# Reading an antibody interface with a NIPSNAP domain-containing protein

The starting design is an antibody Fv, a pair of heavy and light variable domains, that sits against helices and adjoining loops of a NIPSNAP domain-containing protein. Every structure and outcome here comes from a model that predicts structures, and no binding was measured.

Target sequence: MLVEQRTYWLKPGSVSTFLSLYEAEGLAIQAGALGRLLGYYFSETGDLNRVIQLWGFDSFEDRTRRKAILSGNPQWKSFVGRAGSMIERQSTELLTPAPFSPVS

Starting design: VH: QVQLVQSGAEVKKPGASVKVSCKAFGYTFTDDYIHWVRQAPGQGLEWVGWINPRRDRARYAQKFQGRVTMTRDTSISTAYMELSRLRSDDTAVYYCARVTPTYFTLLQSWGQGTMVTVSS VL: DIQMTQSPSSVSASVGDRVTIACQASQYIYDELNWYQQRPGKAPQLLIYAASRLQSGVPSRFSGSGSGTDFTLTINSLQPEDFATYYCQQYYSLPRTFGGGTKLEIK

Computed backbone of the complex, before any changes:
């Protein structure tokens, strides 16, 4: 399994608003397209105003295909158009689960 | 084992309201959305909406907007669907269902259904 | 809303037969389609997700295929427990919508 960690740095004070909008309008669309949400978090300490997501994929090819499904979805595009101004920076990291990981 | 147990059958007159309950067992109730789907006699399945039990937030199919309210009581792991201003074409079996935690869109665990009959 | 059209509405078949059920979406939904089985008097049960992936515990005689707008459920070598109604359902967009169903009856 391939794991993608996505991190958003949100505008200060917008974490609750972002999470509410995502839950209402984005989550079901993104999870349907990407298939496997492993976890969704926001920061308690350190760099505040972060949202951290973990997504699972079968392979790089599976990730490419599922990302194309998501990016082509009009309801996802609508969500991004409404939520995108709250995101100041984002990054992605691709990870391989360790053999003892609960998720492999 | 995951189980959803629904309230018993109801007979109502046009213009009344009905409230169906769905009690969850075998998982953390607030982790997963509860979907409501209905099936008129001899007909197919129709999505009514969902509730996020953690946030007490619901989204409804536009056809039901203004007549349906979905709520929950987390202390007893129970979701509710209330449908008001009942018409004869609201006669149906009403199912609650939850998705697995991994896929959020797969209706894998279903309640047994609640028959709601609307007749004069 | 995405309309889901199933055909045929019913089919009669015998134990051991191969049956094919079609589902068509009113717009492109990639592979974001589920198949459900509903036995008389019972709640629906998930058979197939992502158009072609078997849910855990589903016998290998069930298979799904298709993408885009045209999808097929195939049952090879029918068993007595397979006589039920089958529904497709899209999860590409909200609201979630189902096909009208296909009733599989014993011949």
């Amino acid at each position: 399994m391939l794991v993608e960690q996505r991190t958003y740095w949100l505008k200060p004070g917008s974490v609750s608003t972002f999470l509410s909008l995502y839950e209402a309008e984005g989550l079901a669309i993104q999870a349907g397209a990407l298939g496997r949400l492993l976890g969704y978090y926001f920061s308690e300490t350190g760099d505040l105003n972060r949202v951290i997501q973990l997504w699972g994929f079968d392979s790089f090819e599976d990730r490419t295909r599922r990302k194309a499904i998501l990016s082509g979805n009009p309801q996802w595009k609508s969500f991004v158009g409404r939520a995108g101004s709250m995101i100041e920076r984002q990054s992605t990291e691709l990870l391989t689960p360790a053999p003892f990981s609960p998720v492999s | 084992q995951v189980q959803l147990v629904q309230s018993g059958a109801e007979v109502k007159k046009p213009g009344a309201s009905v409230k169906v309950s769905c009690k969850a067992f075998g998982y953390t109730f607030t982790d997963d959305y509860i979907h409501w789907v209905r099936q008129a006699p001899g007909q197919g399945l129709e999505w009514v909406g969902w509730i996020n039990p953690r946030r007490d937030r619901a989204r409804y199919a536009q056809k039901f907007q203004g007549r349906v309210t979905m709520t929950r009581d987390t202390s007893i792991s129970t979701a509710y669907m209330e449908l008001s201003r009942l018409r004869s074409d609201d006669t149906a079996v009403y199912y609650c269902a939850r998705v697995t935690p991994t896929y959020f869109t797969l209706l894998q665990s279903w309640g047994q259904g609640t028959m709601v009959t609307v007749s004069s | 809303d995405i309309q889901m059209t199933q055909s045929p509405s019913s089919v009669s078949a015998s134990v051991g037969d191969r049956v094919t059920i079609a589902c068509q979406a009113s717009q492109y939904i990639y592979d974001e389609l589920n198949w459900y089985q509903q036995r008389p008097g019972k709640a629906p049960q998930l058979l197939i997700y992502a158009a072609s992936r078997l849910q855990s515990g589903v016998p290998s005689r069930f298979s799904g295929s298709g993408s885009g707008t045209d999808f097929t459920l195939t049952i090879n070598s029918l068993q007595p427990e397979d006589f039920a109604t089958y529904y497709c359902q899209q999860y590409y967009s909200l609201p979630r919508t189902f096909g009208g169903g296909t009733k599989l009856e014993i011949k």

Numbering runs sequentially along each chain. Binder residues are always marked heavy or light, and all others belong to the target.

Heavy Tyr33, heavy Asn52 and heavy Arg55 surround target Glu23, while CDR-H3 lies along the stretch from Ala31 to Leu37. The light chain covers Gly32, Ile69 and the segment from Gly72 to Gln75, and forms salt bridges with Asp58 and Arg65. Each round mutates the baseline, meaning the best design so far, and is compared with it.

## The CDR-H3 loop

Q: Heavy Tyr103 rests against target Gly35. What does heavy Y103Q do in round 1?

A: Computed binding goes up sharply, and the variant becomes the baseline. The glutamine makes no lasting target contact, but light Ser93 gains a hydrogen bond to Gln75. Removing the ring may let the Fv settle differently, since the local contacts do not explain the gain.

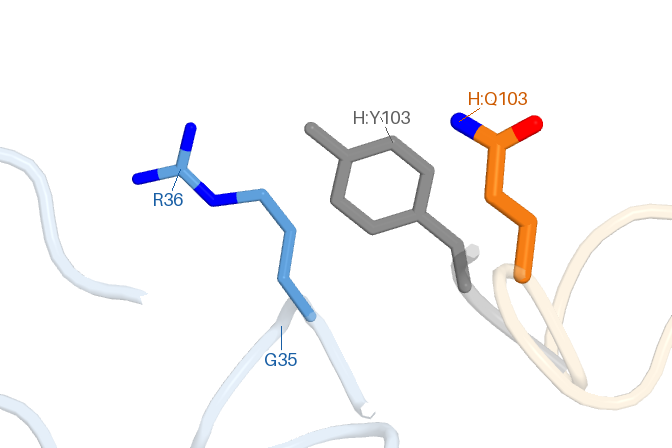
Heavy Y103Q near Gly35 and Arg36, with the old side chain in gray, the new one in orange and target residues in blue. Throughout, dashed lines are the polar contacts of just the one model drawn; some don't hold up in repeat predictions, and the text doesn't count them.

Q: In this baseline, heavy Phe104 lies against target Leu27 and Ala28. How does heavy F104I fare in round 2?

A: It ranks far lower and is dropped. Isoleucine touches Ala31 instead, and light Ser93 loses its bond to Gln75. A short, branched side chain probably cannot cover this nonpolar helix face as a ring does.

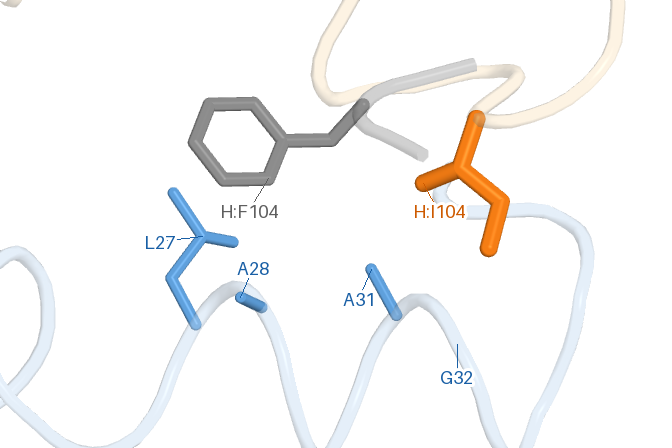
Heavy F104I beside target Leu27, Ala28, Ala31 and Gly32.

Q: Round 3 combines heavy T102I and heavy F104N. The threonine grazes Gly35, Arg36 and Leu37, and the phenylalanine covers Leu27 and Ala28. What follows?

A: The calculation strongly disfavors the pair, so the baseline stands. The model cannot place this variant reliably. A small polar amide on a nonpolar patch is a plausible cause, though neither mutation is tested alone.

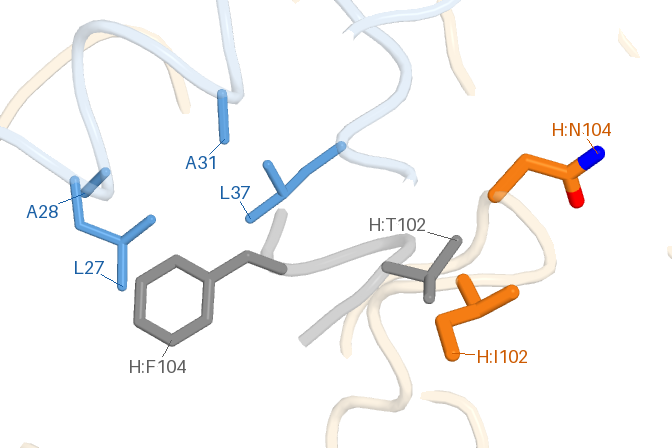
Heavy F104N and heavy T102I, overlaid on the earlier design's pose, with target Leu27, Ala28, Ala31 and Leu37.

## CDR-H2, the light-chain loops and their surroundings

Q: Heavy Asn52 hydrogen-bonds to Glu23, while light Tyr92 leans on Asn73 and bonds to it through its own backbone. What happens with heavy N52P and light Y92F in round 4?

A: By the model, this variant is much less likely to bind, and it is set aside. No dependable pose emerges. Proline cannot donate a hydrogen bond and restricts the backbone, while phenylalanine lacks the tyrosine hydroxyl; either change could matter.

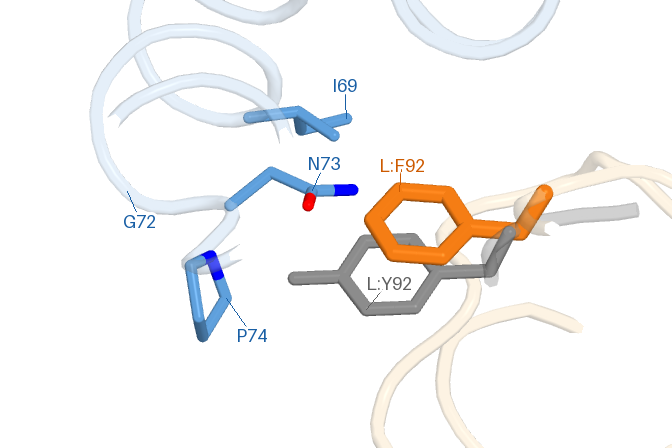
Light Y92F, overlaid on the earlier design's pose, with target Ile69, Gly72, Asn73 and Pro74.

Q: Neither heavy Ala58 nor heavy Leu106 has a consistent target contact. What comes of heavy A58T with heavy L106R in round 5?

A: The pair ranks higher, and both mutations are carried forward. Neither new residue holds a target contact, but heavy Arg57 gains packing against Ser20 and a salt bridge to Glu23, while light Glu32 loses its bond to the Ala33 backbone. The benefit seems indirect, perhaps through loop positioning, and cannot be assigned to one mutation.

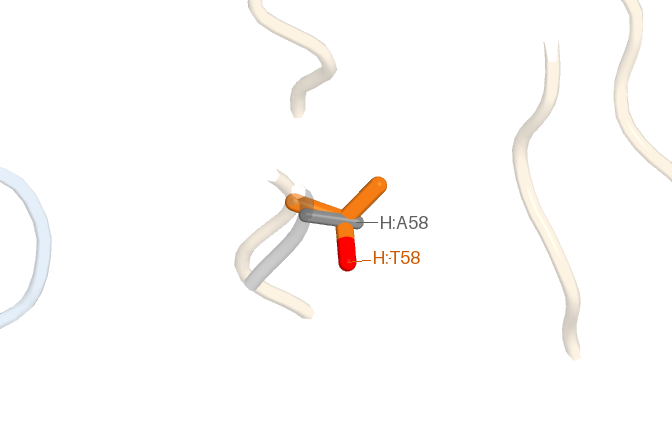
Heavy A58T, with no target residue near enough to be drawn.

Q: Light Tyr30 sits on Ile69, and light Tyr91 on Gly32. How does round 6, light Y30L with light Y91R, compare?

A: Computed binding goes down steeply, and neither mutation is kept. The placement of the Fv becomes uncertain. Losing two rings while bringing a charge close to Gly32 may spoil the fit.

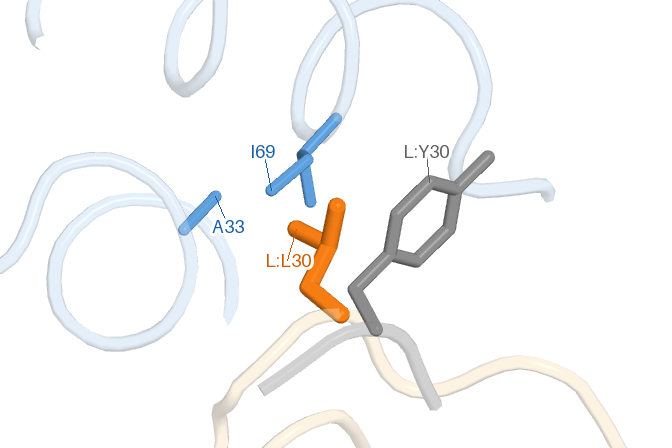
Light Y30L, overlaid on the earlier design's pose, with target Ala33 and Ile69.

Q: Heavy Arg57 lies against Ser20 and Glu23, bonding to the backbone of the first and forming a salt bridge with the second. What is the effect of heavy R57N in round 7?

A: The ranking is about the same, and the baseline keeps arginine. Asparagine touches Glu23 and hydrogen-bonds to it, while heavy Phe104 loses a contact with Ala31. A neutral hydrogen bond donor apparently can stand in for the charge.

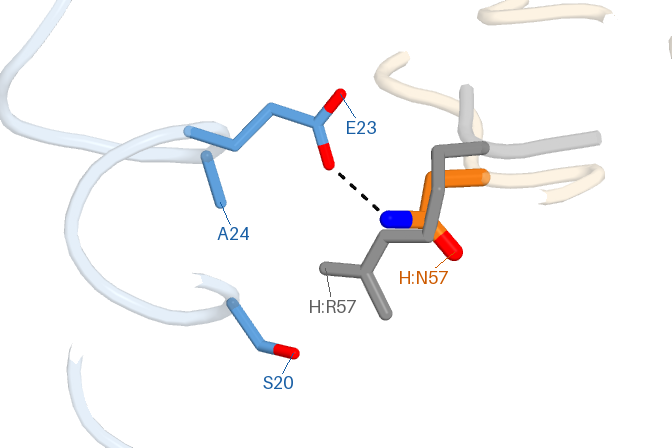
Heavy R57N beside target Ser20, Glu23 and Ala24.

Q: Round 8 makes light Y92N, replacing the ring that rests on Asn73. Where does it rank?

A: It ranks lower and is not retained. The backbone bond to Asn73 survives, but the packing disappears, as does the bond from light Ser93 to Gln75. Light Glu32 regains its bond to Ala33. The ring likely supplies surface contact that a small amide cannot.

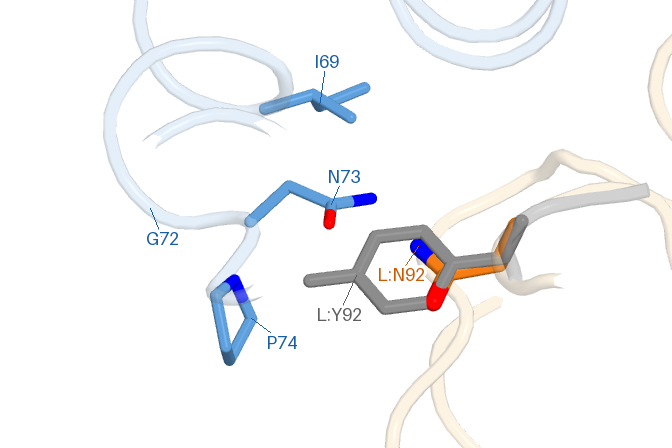
Light Y92N with target Ile69, Gly72, Asn73 and Pro74.

Q: Round 9 pairs heavy R57L with light L94A. The arginine engages Ser20 and Glu23; light Leu94 touches Ala28 and Ile29, and its backbone bonds to Gln75. What is expected?

A: The pair is expected to hurt, leaving the baseline unchanged. Heavy Leu57 touches Glu23 without any polar bond, and light Ala94 keeps only the backbone bond. Heavy Trp50 also loses contact with Glu23, and heavy Phe104 with Ala31. Lost polar bonds and lost nonpolar bulk may both contribute.

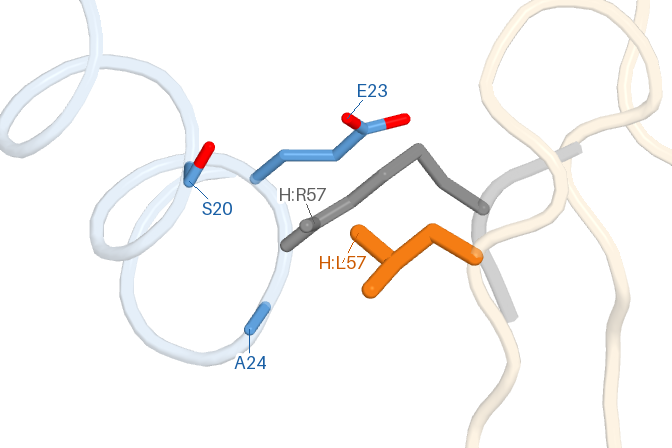
Heavy R57L near target Ser20, Glu23 and Ala24.

Q: Light Arg96 only brushes Ala28. How does the calculation treat light R96W in round 10?

A: It favors the mutation, which joins the baseline. Tryptophan also just brushes Ala28, while light Tyr92 gains contact with Pro74 and light Leu94 loses contact with Ile29. The large neutral ring may help by reshaping CDR-L3, as direct contact explains little.

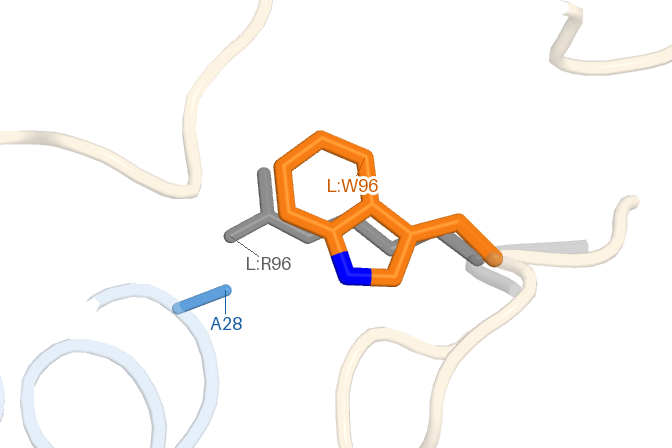
Light R96W next to target Ala28.

Q: Heavy Phe104 now covers Leu27, Ala28 and Ala31, and light Tyr92 covers Asn73 and Pro74. What do heavy F104M and light Y92S do in round 11?

A: Computed binding goes down, and the baseline holds. Methionine reaches Leu27 and Ala31 but misses Ala28, and serine retains only the backbone bond to Asn73. Light Leu94 also leaves Ala28, and light Glu32 shifts from Gly32 to Ile69. Reduced packing at either mutated site could be responsible.

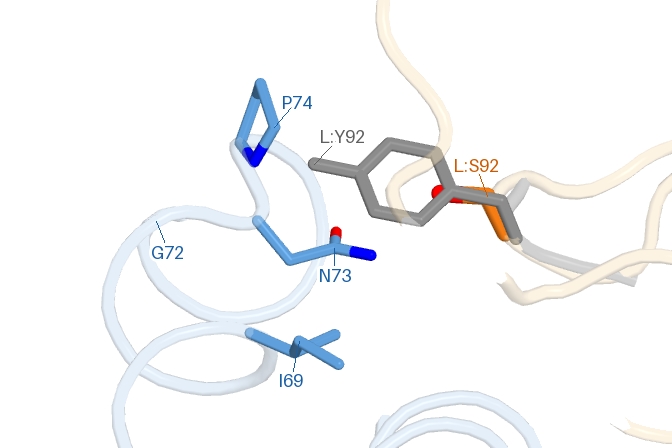
Light Y92S beside target Ile69, Gly72, Asn73 and Pro74.

Q: Heavy Asn52 donates a hydrogen bond to Glu23. What results from heavy N52K in round 12?

A: The model finds the variant less likely to bind, so asparagine stays. Despite its opposite charge, lysine hardly meets Glu23. It is probably too long to place its amine where the short amide makes its bond.

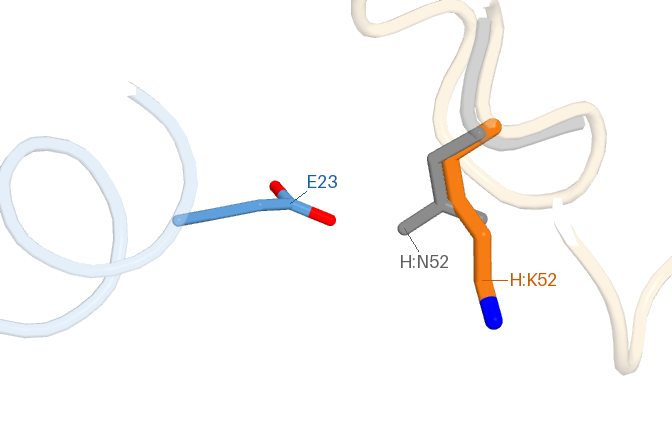
Heavy N52K beside target Glu23.

## CDR-H3 and CDR-L3

Q: Heavy Thr102 skims Gly35, Arg36 and Leu37, and light Ser93 hydrogen-bonds to Gln75. How do heavy T102M and light S93N fare in round 13?

A: Computed binding is essentially unchanged, and neither is adopted. Methionine skims the same residues plus Leu38, while asparagine bonds to Asn73 and rests against Gln75. The new contacts may be roughly equivalent, or opposing effects may cancel.

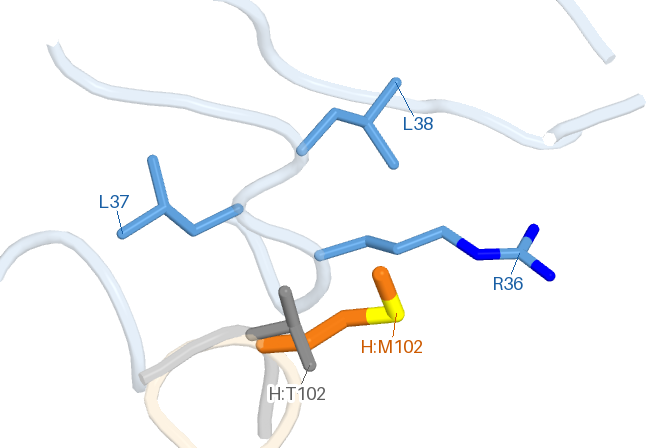
Heavy T102M near target Arg36, Leu37 and Leu38.

Q: Heavy Gln103 has no regular target partner, while heavy Phe104 meets Leu27, Ala28 and Ala31. What about heavy Q103Y with heavy F104W in round 14?

A: The pair is expected to help and becomes the baseline. Tyrosine lies against Arg36 and hydrogen-bonds to it, tryptophan covers Leu27 and Ala28, and light Arg53 is no longer near the like charge of Arg66. Because removing this tyrosine is favored in round 1, its value may depend on its neighbors, or the tryptophan may supply the gain.

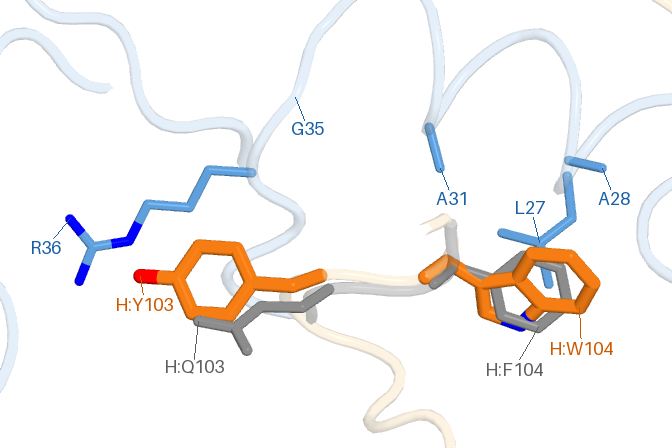
Heavy F104W and heavy Q103Y with target Leu27, Ala28, Ala31, Gly35 and Arg36.

Q: Round 15 introduces light Y91N and light Y92R, replacing one ring on Gly32 and another on Asn73 and Pro74. What is the outcome?

A: The variant ranks lower and is discarded. Asparagine scarcely reaches Gly32. Arginine keeps the Asn73 contacts and adds bonds to the Ile69 and Gly72 backbones, but loses Pro74. Light Ser93 releases Gln75, and light Glu32 trades Gly32 for Ala33 and Ile69. The extra hydrogen bonds seem not to repay the lost ring packing.

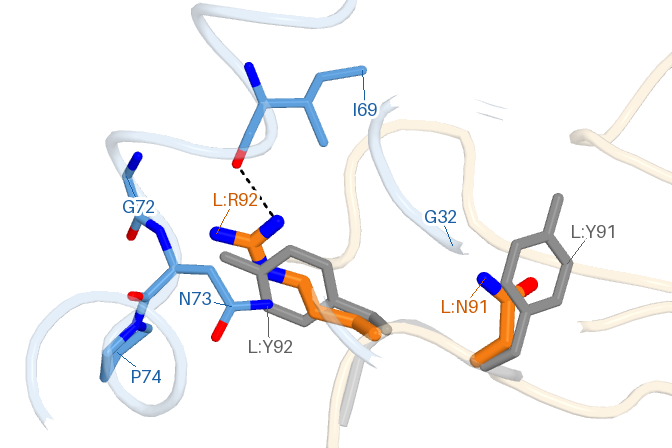
Light Y92R and light Y91N with target Gly32, Ile69, Gly72, Asn73 and Pro74.

## Around target Glu23 and Ile69

Q: Heavy Arg57 holds Ser20 and Glu23, and light Tyr92 lies on Asn73 and Pro74. How does round 16, heavy R57Q with light Y92F, turn out?

A: It is heavily disfavored by the calculation and is not kept. Phenylalanine preserves the tyrosine's contacts, whereas glutamine bonds to Ser20 and touches Ala24 but leaves Glu23. Nearby, heavy Tyr33 switches to the Glu23 backbone, heavy Trp50 moves to Ala28, and heavy Arg59 loses its bond to Ala24. Disruption around Glu23 is a plausible cause, but a cost from the missing hydroxyl cannot be excluded.

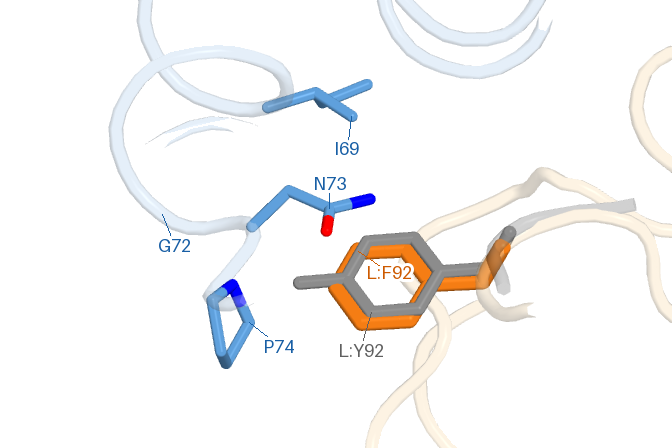
Light Y92F near target Ile69, Gly72, Asn73 and Pro74.

Q: Light Asp31 forms a salt bridge with Arg66 in this baseline. What does light D31E change in round 17?

A: It ranks about level with the baseline, which keeps aspartate. Glutamate pairs with Arg65 instead, suggesting that the adjacent target arginines offer a partner to an acid of either length.

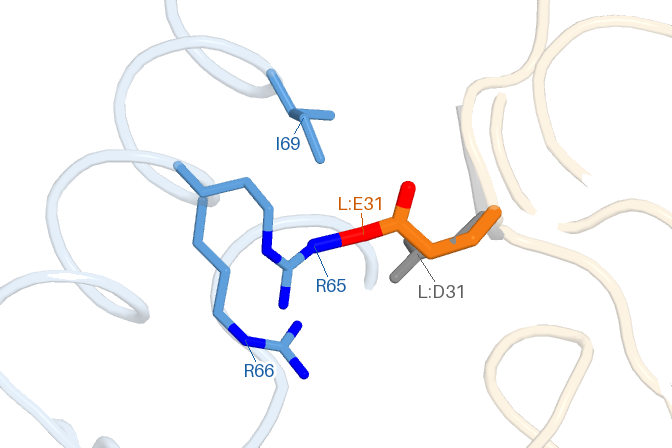
Light D31E with target Arg65, Arg66 and Ile69.

Q: Round 18 makes light Y30L and light Y91H, at the tyrosines touching Ile69 and Gly32. What does the model predict?

A: The variant is far less likely to bind, by the model, and the baseline remains. Both new residues keep those partners, though light Ser93 loses its bond to Gln75. Smaller side chains may fit less snugly, but the contacts do not account well for so large a drop.

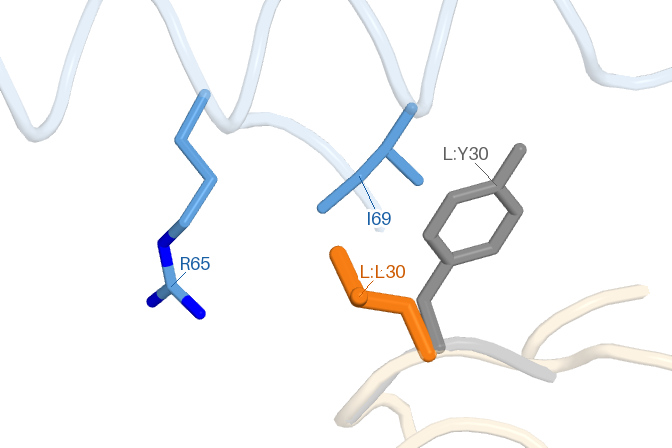
Light Y30L beside target Arg65 and Ile69.

## The whole interface

The best design is the one from round 14, which ranks far higher than the start. It carries heavy A58T, heavy F104W, heavy L106R and light R96W, with heavy position 103 back at its original tyrosine. Its interface is predicted with confidence.

Final design: VH: QVQLVQSGAEVKKPGASVKVSCKAFGYTFTDDYIHWVRQAPGQGLEWVGWINPRRDRTRYAQKFQGRVTMTRDTSISTAYMELSRLRSDDTAVYYCARVTPTYWTRLQSWGQGTMVTVSS VL: DIQMTQSPSSVSASVGDRVTIACQASQYIYDELNWYQQRPGKAPQLLIYAASRLQSGVPSRFSGSGSGTDFTLTINSLQPEDFATYYCQQYYSLPWTFGGGTKLEIK

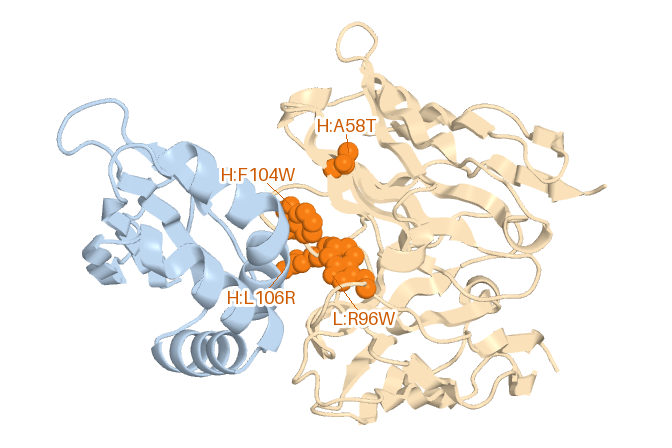
The final complex, with the target in pale blue, the binder in pale orange and side chains that differ from the start as orange spheres.

The predictions favor well-placed hydrogen bond donors around target Glu23: heavy Tyr33, a short amide at heavy 52, and arginine or asparagine at heavy 57. On the nonpolar patch at Leu27 and Ala28, they favor an aromatic ring at heavy 104, with the best result from tryptophan alongside heavy Tyr103, which reaches Arg36.

On the light chain, the preferred designs keep tyrosines at positions 30, 91 and 92, facing Ile69, Gly32 and the Asn73–Pro74 pair respectively. They also have an acid at light 31, a small polar residue at light 93 near Gln75, and leucine at light 94. Light Trp96 and the pairing of heavy Thr58 with heavy Arg106 appear to help indirectly.

The clearest changes to avoid, each disfavored alone, are isoleucine at heavy 104, lysine at heavy 52 and asparagine at light 92. Every variant that replaces one of those three light-chain tyrosines also ranks lower, even with conservative substitutes, although most of that evidence comes from paired mutations.